Recognition of an Okeania esterase domain by a nanobody

The starting design is a nanobody (VHH) of 113 residues with no well-defined modelled position on its target, an SGNH hydrolase-type esterase domain-containing protein from Okeania sp. SIO2C9. All structures here are computed, and the effects on binding are estimates drawn from them, untested by experiment.

The target sequence, which may be one domain of the protein: MIYTEFQYFLRIKRQLFLSVNLNIKEIVSQSRQLGAVVILTTIFPMSEVPFKRKFFWSPDIVATAIQEVNDFIYSLENEDVIIFDTGDILVNQQGKVRGEYSIDFIHLNRAGYKVLNEKLMPVLKRL

The starting binder: QVQLQESGGGLVQAGGSLRLSCAASGNIDEIGRMGWYRQAPGKEREFVAAIRRGGNTYYADSVKGRFTISRDNAKNTVYLQMNSLKPEDTAVYYCASGNRRYWGQGTQVTVSS

Computed backbone of the complex, before any changes:
Amino acid sequence: MIYTEFQYFLRIKRQLFLSVNLNIKEIVSQSRQLGAVVILTTIFPMSEVPFKRKFFWSPDIVATAIQEVNDFIYSLENEDVIIFDTGDILVNQQGKVRGEYSIDFIHLNRAGYKVLNEKLMPVLKRL
Amino acid sequence: QVQLQESGGGLVQAGGSLRLSCAASGNIDEIGRMGWYRQAPGKEREFVAAIRRGGNTYYADSVKGRFTISRDNAKNTVYLQMNSLKPEDTAVYYCASGNRRYWGQGTQVTVSS
């Protein structure tokens, strides 16, 4: 029972990742066909997940999903597709969004968005 | 201003291993994530692997399970351990930082069949 349920969850998770990645690829392709330079942002990781949330929510599954989508986002990088790595700006040494940038374990506060905007400006100026 | 210097390229038989190094110097605060890219003759430069300041790693599908990126913060150096090399991995490998603002000169990797 547990083994079969685990394989079912893995299959569902993989199908969701394939759908997201295909949609990102299609949007990038359509934008490039219009002659646009595309700036892709990575999905920033979670901050520290409260202990009680771990009983009802699987942070490891979500973290794995973010990693796999970000791996795919990085694979799209080329001369016309620029990756703006939001996680590189926001994370601490444990790879989690810093508390000073977070409202909760998945949402940024104003300071988080402010620092992203400040780091985005030089990227835009180099276009 | 950041300067990047690659090393460790060379000629290797298919199935073999190489370890690339990229030493960063200059304004360390501008480094951010570091990454490896490669360009084969007649092809676009493509992403290989990246490592964030916080240690998170990312890989292209074509190298997952074979390549490992790591960093030594004390030496400001990033490594690419390349195992199970294939002829398709033949390319000039470039180190980059600062969201591709800074690039190394490149190091040739040639994998013979």
């Amino acid at each position: 029972m547990i083994y079969t349920e685990f394989q079912y969850f893995l299959r569902i998770k993989r199908q969701l990742f394939l759908s997201v990645n295909l949609n990102i690829k299609e949007i990038v392709s359509q934008s490039r066909q219009l002659g646009a330079v595309v700036i892709l942002t990575t999905i920033f990781p979670m901050s520290e997940v409260p202990f009680k949330r771990k009983f009802f929510w699987s942070p490891d599954i979500v973290a794995t999903a973010i990693q796999e989508v970000n791996d795919f986002i990085y694979s799209l990088e080329n001369e016309d597709v620029i990756i703006f790595d939001t996680g590189d700006i926001l994370v601490n040494q444990q790879g989690k969004v810093r508390g000073e940038y977070s409202i909760d374990f998945i949402h940024l506060n104003r300071a988080g968005y402010k620092v992203l905007n400040e780091k985005l400006m030089p990227v835009l100026k180099r276009l | 201003q950041v300067q990047l210097q690659e090393s460790g390229g060379g000629l290797v038989q298919a199935g073999g291993s190489l370890r690339l190094s990229c030493a960063a110097s200059g304004n360390i605060d501008e480094i951010g994530r570091m990454g490896w890219y490669r360009q084969a003759p007649g092809k676009e430069r493509e992403f290989v692997a990246a490592i964030r300041r916080g240690g998170n790693t990312y890989y292209a599908d074509s190298v997952k399970g074979r390549f490992t990126i790591s960093r030594d913060n004390a030496k400001n150096t990033v490594y690419l351990q390349m195992n199970s090399l294939k002829p398709e991995d033949t390319a000039v490998y470039y180190c980059a930082s600062g969201n591709r603002r800074y690039w190394g000169q490149g190091t040739q990797v040639t994998v013979s069949s």

Residues are numbered sequentially along each chain, without an antibody numbering scheme. Each round edits the current lead, the best design up to that point.

1. R52N, in the binder's CDR2 loop, is predicted to boost binding greatly. The nanobody now takes a defined position, with N52 hydrogen-bonding to target D85 and resting against D88 in the same target loop. Arginine might seem the natural partner for these acids, but a compact amide apparently fits better, although the unsettled starting model allows no comparison of contacts. This variant becomes the current lead.

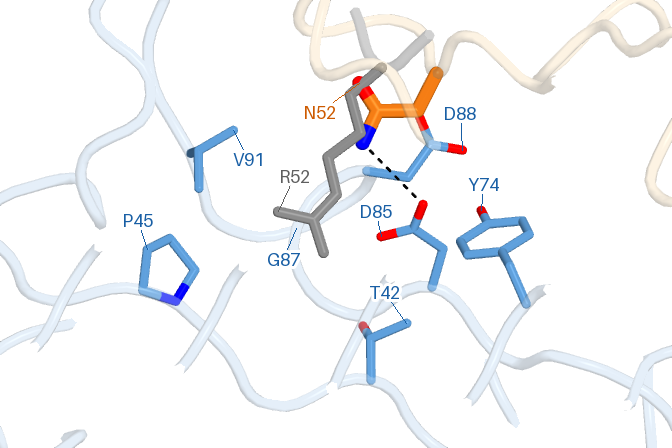
R52N is shown near target D85, G87 and D88, with the old side chain gray, the new one orange and target residues blue. Throughout, dashed lines are the polar contacts of just the one model drawn; the text follows the consensus of the predictions, so the two can differ.

2. T57K/Y58K scores far below the current lead. Before these CDR2 edits, the backbone of T57 hydrogen-bonds to target Q67, and Y58 lies along a target helix at Q67, N70, D71 and Y74. With the lysines, the binder cannot be placed reliably. Loss of the aromatic ring is a plausible cause, but the effects of the edits cannot be separated.

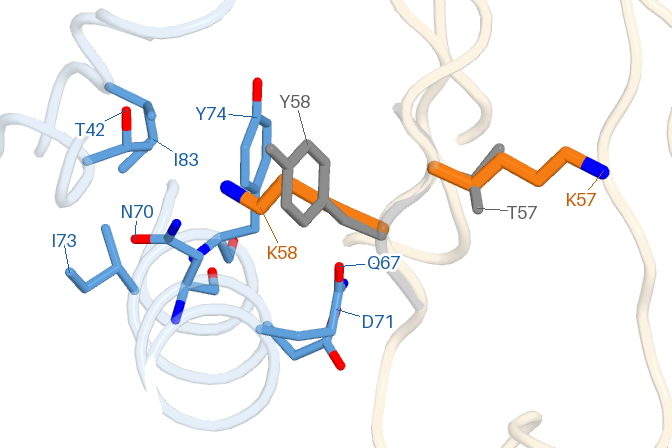
T57K/Y58K is laid onto the earlier design's pose, beside target Q67, N70, D71 and Y74.

3. With N52Q, the design is expected to be a weaker binder. Glutamine keeps the hydrogen bond to target D85 and touches D85, G87 and D88, while binder R33 gains a salt bridge to D85. These contacts do not explain the decline, though the longer side chain may be harder to accommodate. N52 stays.

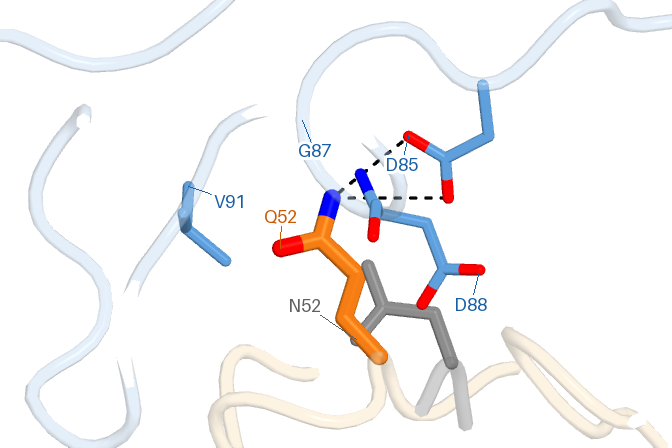
N52Q is shown with target D85, G87, D88 and V91.

4. N56W, also in CDR2, is predicted to diminish binding. Asparagine only grazes target V91 and G95, and tryptophan settles against G95. A loop glycine offers little surface to so large a ring, which may remain mostly exposed.

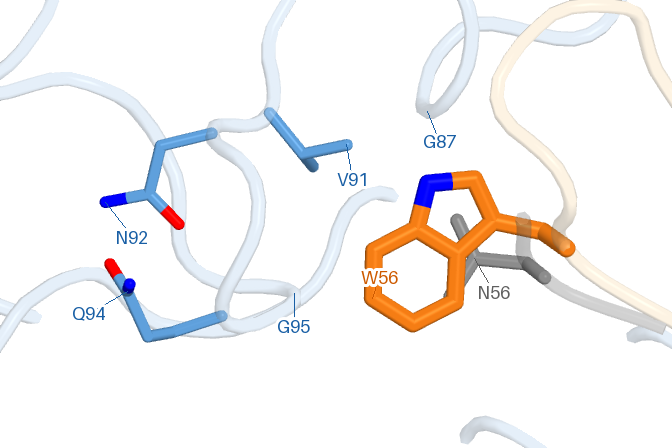
N56W appears beside target V91, N92 and G95.

5. The T57S/Y58G variant is predicted to bind more weakly. Binder position 57 loses its backbone hydrogen bond to target Q67, and both new residues merely skim the helix. The nanobody shifts, drawing its F47 and A50 off target Y74 and breaking the bond from its R33 to the backbone of target I83. New links, including binder R33 to target D85 and binder N52 to target Y74, apparently fail to compensate.

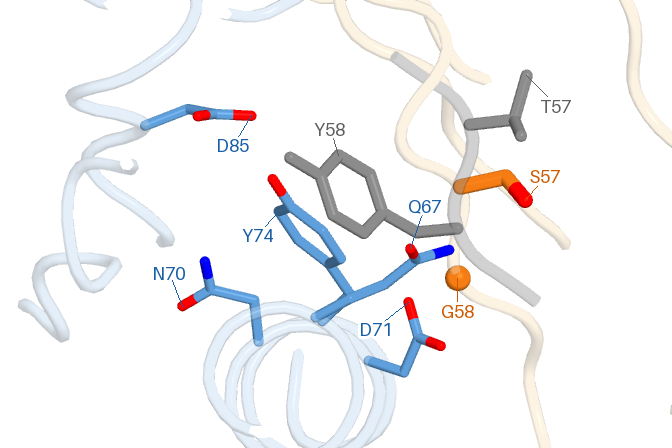
T57S/Y58G is shown with target Q67, N70, D71 and Y74.

6. T57N/Y58W is expected to give a much weaker binder. The helix contacts of binder T57 and Y58 give way to an uncertain placement. Tryptophan is aromatic but bulkier than tyrosine, so a ring alone may be insufficient, although T57N could also be responsible.

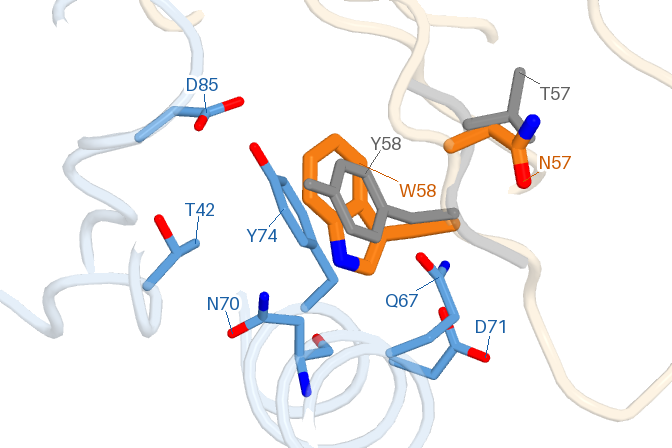
T57N/Y58W is drawn near target Q67, N70, D71 and Y74.

7. Y58V/Y59W scores far below the current lead. Binder Y59 normally extends the contact with the helix through a backbone hydrogen bond to target D71, but the variant has no dependable binding geometry. Tryptophan could in principle keep a backbone bond, which casts suspicion on the short, branched valine without isolating it.

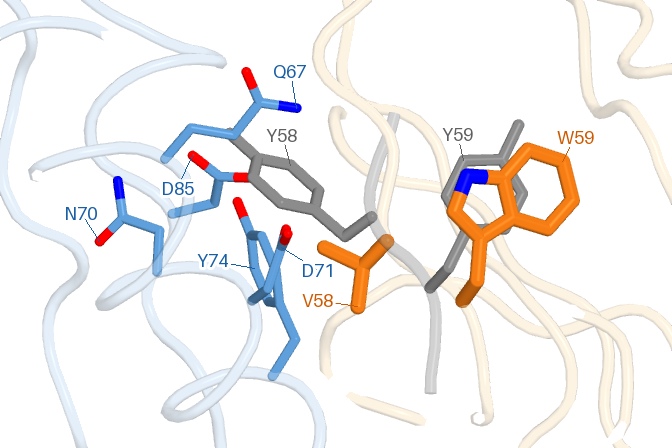
Y58V/Y59W appears with target N70, D71 and Y74.

8. With A50F/G54Y in CDR2, the nanobody is predicted to bind much worse. In the current lead, A50 sits against target Y74 and G54 brushes target Q93. Once both carry large rings, no clear arrangement emerges. Crowding at either site could account for this.

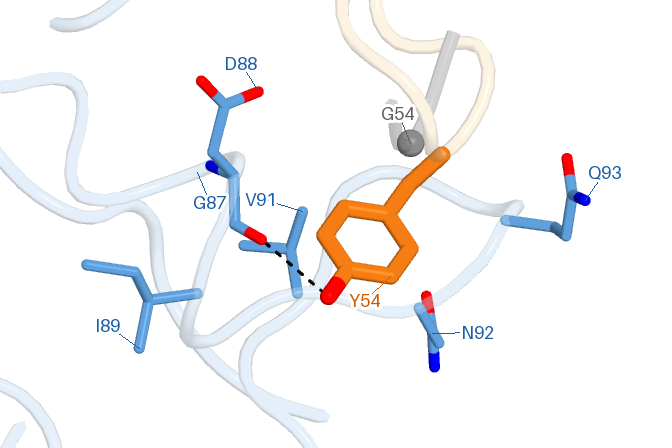
G54Y is shown near target D88, V91, N92 and Q93.

9. Y58I alone is predicted to diminish binding sharply. The tyrosine's fit against target Q67, N70, D71 and Y74 is lost, and the whole placement becomes uncertain. This isolates binder position 58 and suggests that a branched hydrophobic side chain cannot stand in for a flat ring on this partly polar helix face.

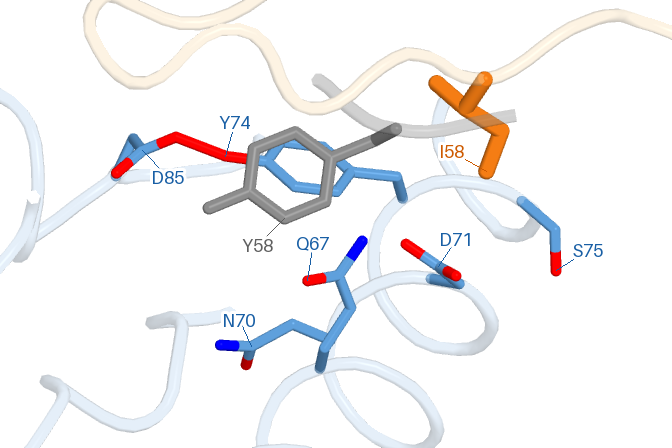
Y58I is drawn with target Q67, N70, D71 and Y74.

10. R33P, in CDR1, yields a design predicted to bind more tightly. Arginine lies against target Y74, forms a salt bridge with E77 and hydrogen-bonds to the I83 backbone, whereas proline nestles against target D85 and D88. Binder R53 gains a salt bridge to target D88, while binder R100 loses a bond to the backbone of target N78. The compact, rigid proline may help seat the binder on the acidic loop, outweighing the polar contacts given up. R33P joins R52N in the current lead.

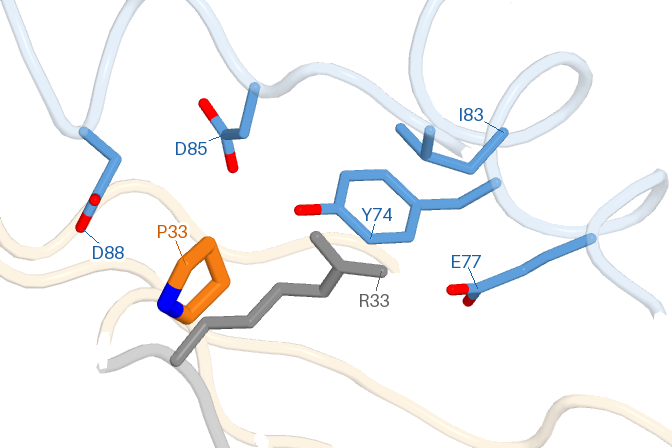
R33P is shown among target Y74, E77, I83, D85 and D88.

11. G54L is expected to make a far weaker binder. Glycine lightly touches target V91, N92, Q93 and G95, while leucine presses on D88 and V91. Closer contact need not be favorable: leucine may cover polar groups on this loop without offering them hydrogen bonds.

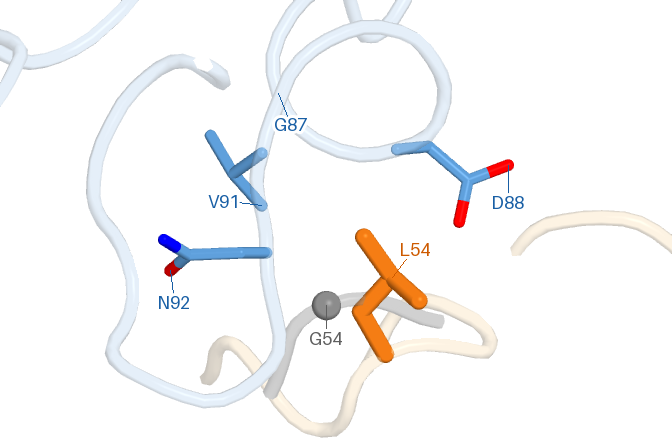
G54L appears beside target G87, D88, V91 and N92.

12. N99T, in CDR3, scores about level with the current lead. Contact with target I82, on a strand, is exchanged for a glancing touch on target R126. The original contact seems to contribute little at this stage, and N99 is retained.

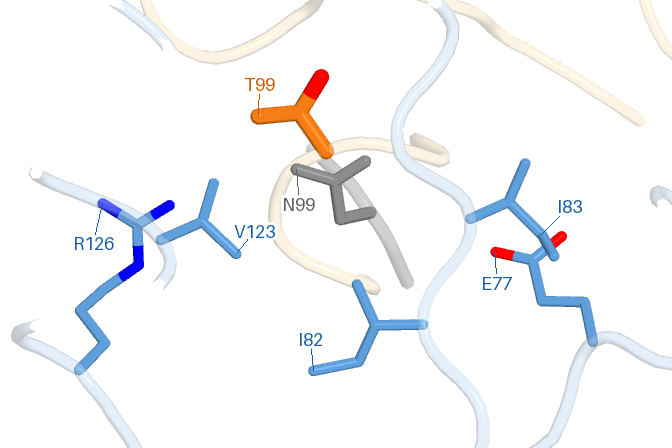
N99T is shown with target I82, I83, V123 and R126.

13. R101W leaves predicted binding essentially unchanged. This CDR3 arginine lies against target R126, placing like charges together. Tryptophan keeps the contact without the repulsion, and hydrogen bonds appear from binder R100 to the target N78 backbone and from binder Y102 to target R126. The contacts do not explain why these apparent gains bring no advantage. The edit is not kept.

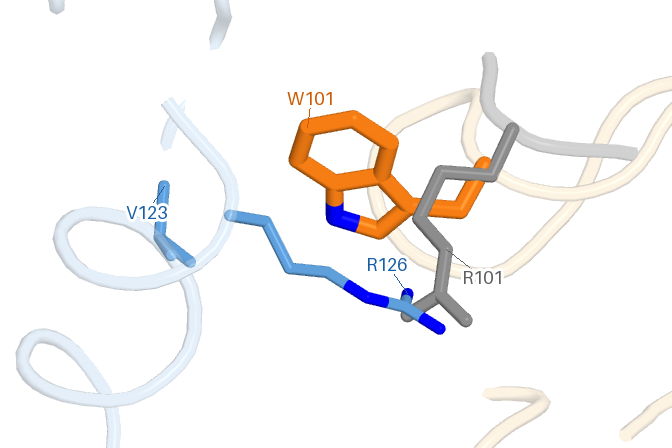
R101W is drawn beside target V123 and R126.

14. G54N/R100P is predicted to bind better. In CDR2, N54 replaces glycine's faint contacts with hydrogen bonds to the backbone of target G87, D88 and V91. In CDR3, position 100 leaves target E77 and N78, and the proline rests on target I82 and R126, its backbone hydrogen-bonding to R126. Binder N99 gains a bond to the target I83 backbone, and binder R101 trades the like charge of target R126 for a salt bridge with E77. Either loop could supply the benefit, and both edits pass into the current lead.

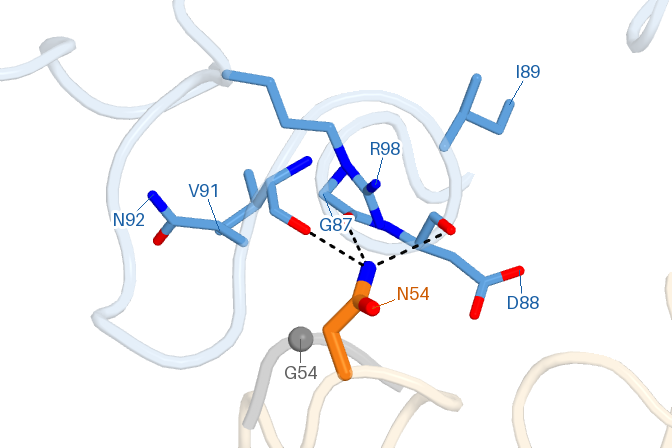
G54N is shown with target G87, D88 and V91.

15. Y58S scores below the current lead. The binder's tyrosine now lies against target N70, Y74 and D85, spanning helix and loop. Serine hydrogen-bonds to target D71 and touches Y74, but probably cannot replace the ring's broad surface. Y58 stays.

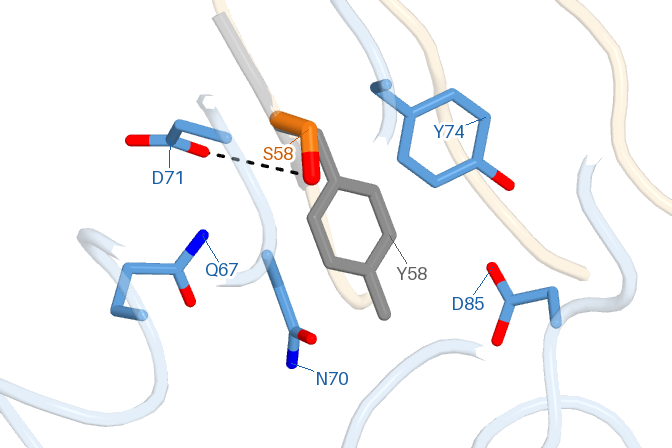
Y58S appears among target N70, D71, Y74 and D85.

16. The N54Q variant is predicted to bind about as well as the current lead. Glutamine leans on target D88 and keeps the hydrogen bond to its backbone, but loses those to G87 and V91. Either amide seems acceptable, so asparagine's full network may be dispensable. N54 is retained.

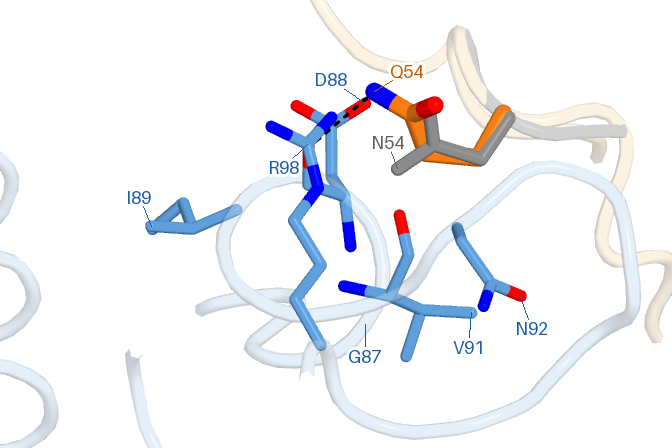
N54Q is drawn near target G87, D88 and V91.

17. R53Y, in CDR2, is predicted to diminish binding greatly. Its backbone hydrogen bond to target D88 survives, but the salt bridge and side-chain packing disappear. Binder P33 also loses touch with D88, and binder N54 bonds to that residue differently. The positive charge and reach of arginine appear important for holding this acidic site.

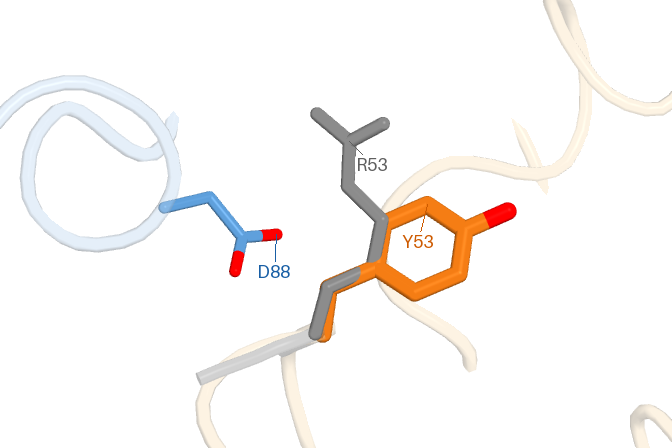
R53Y is shown beside target D88.

18. N52Q/N99S is expected to produce a much weaker binder. In the current lead, N52 hydrogen-bonds to target D85, while N99 bonds to the target I83 backbone and contacts V123. The variant finds no reliable position. N52Q is already unfavorable alone in round 3, and shortening residue 99 may add to the cost, but its share is unknown.

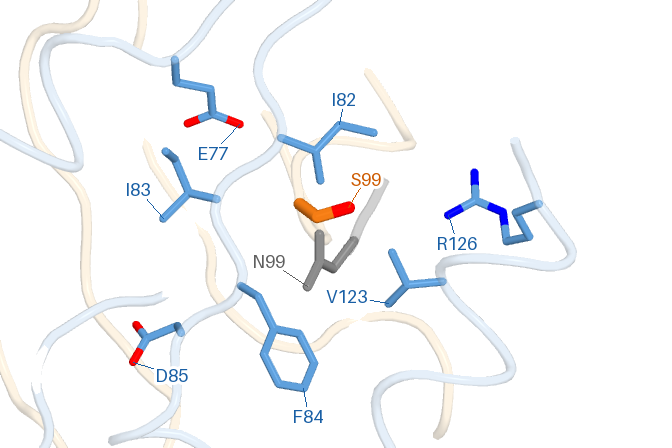
N99S is laid onto the earlier design's pose, near target I82, I83 and V123.

19. Y58N/R101I scores far below the current lead. The edits remove both the ring that meets target N70, Y74 and D85 and the charge that pairs with target E77, leaving the binder's placement unresolved. The result fits the other losses at position 58, while the contribution of R101I remains uncertain.

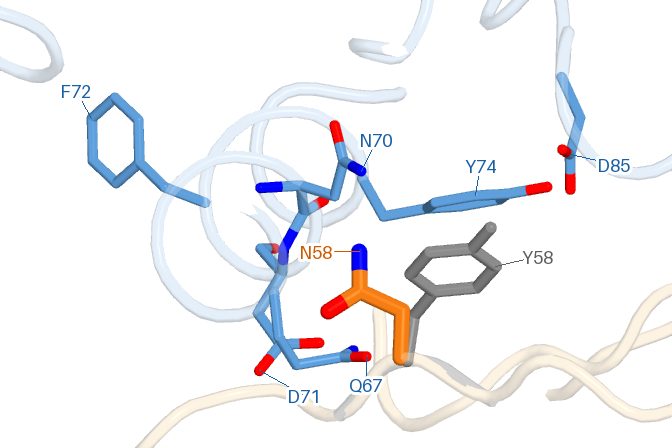
Y58N is laid onto the earlier design's pose, beside target N70, Y74 and D85.

The best design overall is that of round 14, carrying R33P/R52N/G54N/R100P. It is predicted to bind far better than the start, through a confidently modelled interface.

Its sequence: QVQLQESGGGLVQAGGSLRLSCAASGNIDEIGPMGWYRQAPGKEREFVAAINRNGNTYYADSVKGRFTISRDNAKNTVYLQMNSLKPEDTAVYYCASGNPRYWGQGTQVTVSS

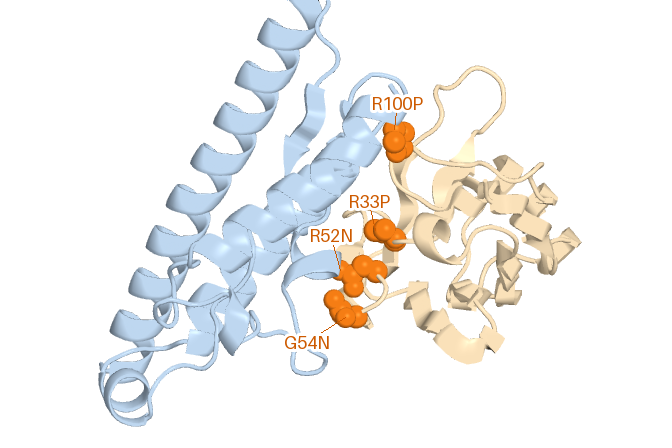
The whole final complex shows the target in pale blue and the binder in pale orange, with side chains that differ from the start as orange spheres.

The predictions favor a binder that meets the target's acidic loop at D85 and D88 with proline at 33, a short amide at 52 and arginine at 53. At binder position 54, either asparagine or glutamine can hydrogen-bond to that loop's backbone.

Along the target helix from Q67 to S75, they favor tyrosine at binder position 58, flanked by backbone hydrogen bonds from T57 and Y59. Binder A50 and framework F47 cover target Y74, framework K64 pairs with target D71, and framework Y37 hydrogen-bonds to target E77 just beyond the helix, although none of these supporting residues is varied alone. In CDR3, the favored arrangement sets N99 and P100 against the target strand at I82 and I83, Y102 against target R126, and the positive R101 beside target E77.

The changes to avoid, on these predictions, are replacing binder Y58, exchanging R53 for an aromatic residue, lengthening residue 52, and adding hydrophobic bulk at 54 or 56. Extra contacts alone are a poor guide, since the modelled surface appears to reward side chains matched to it in size and polarity.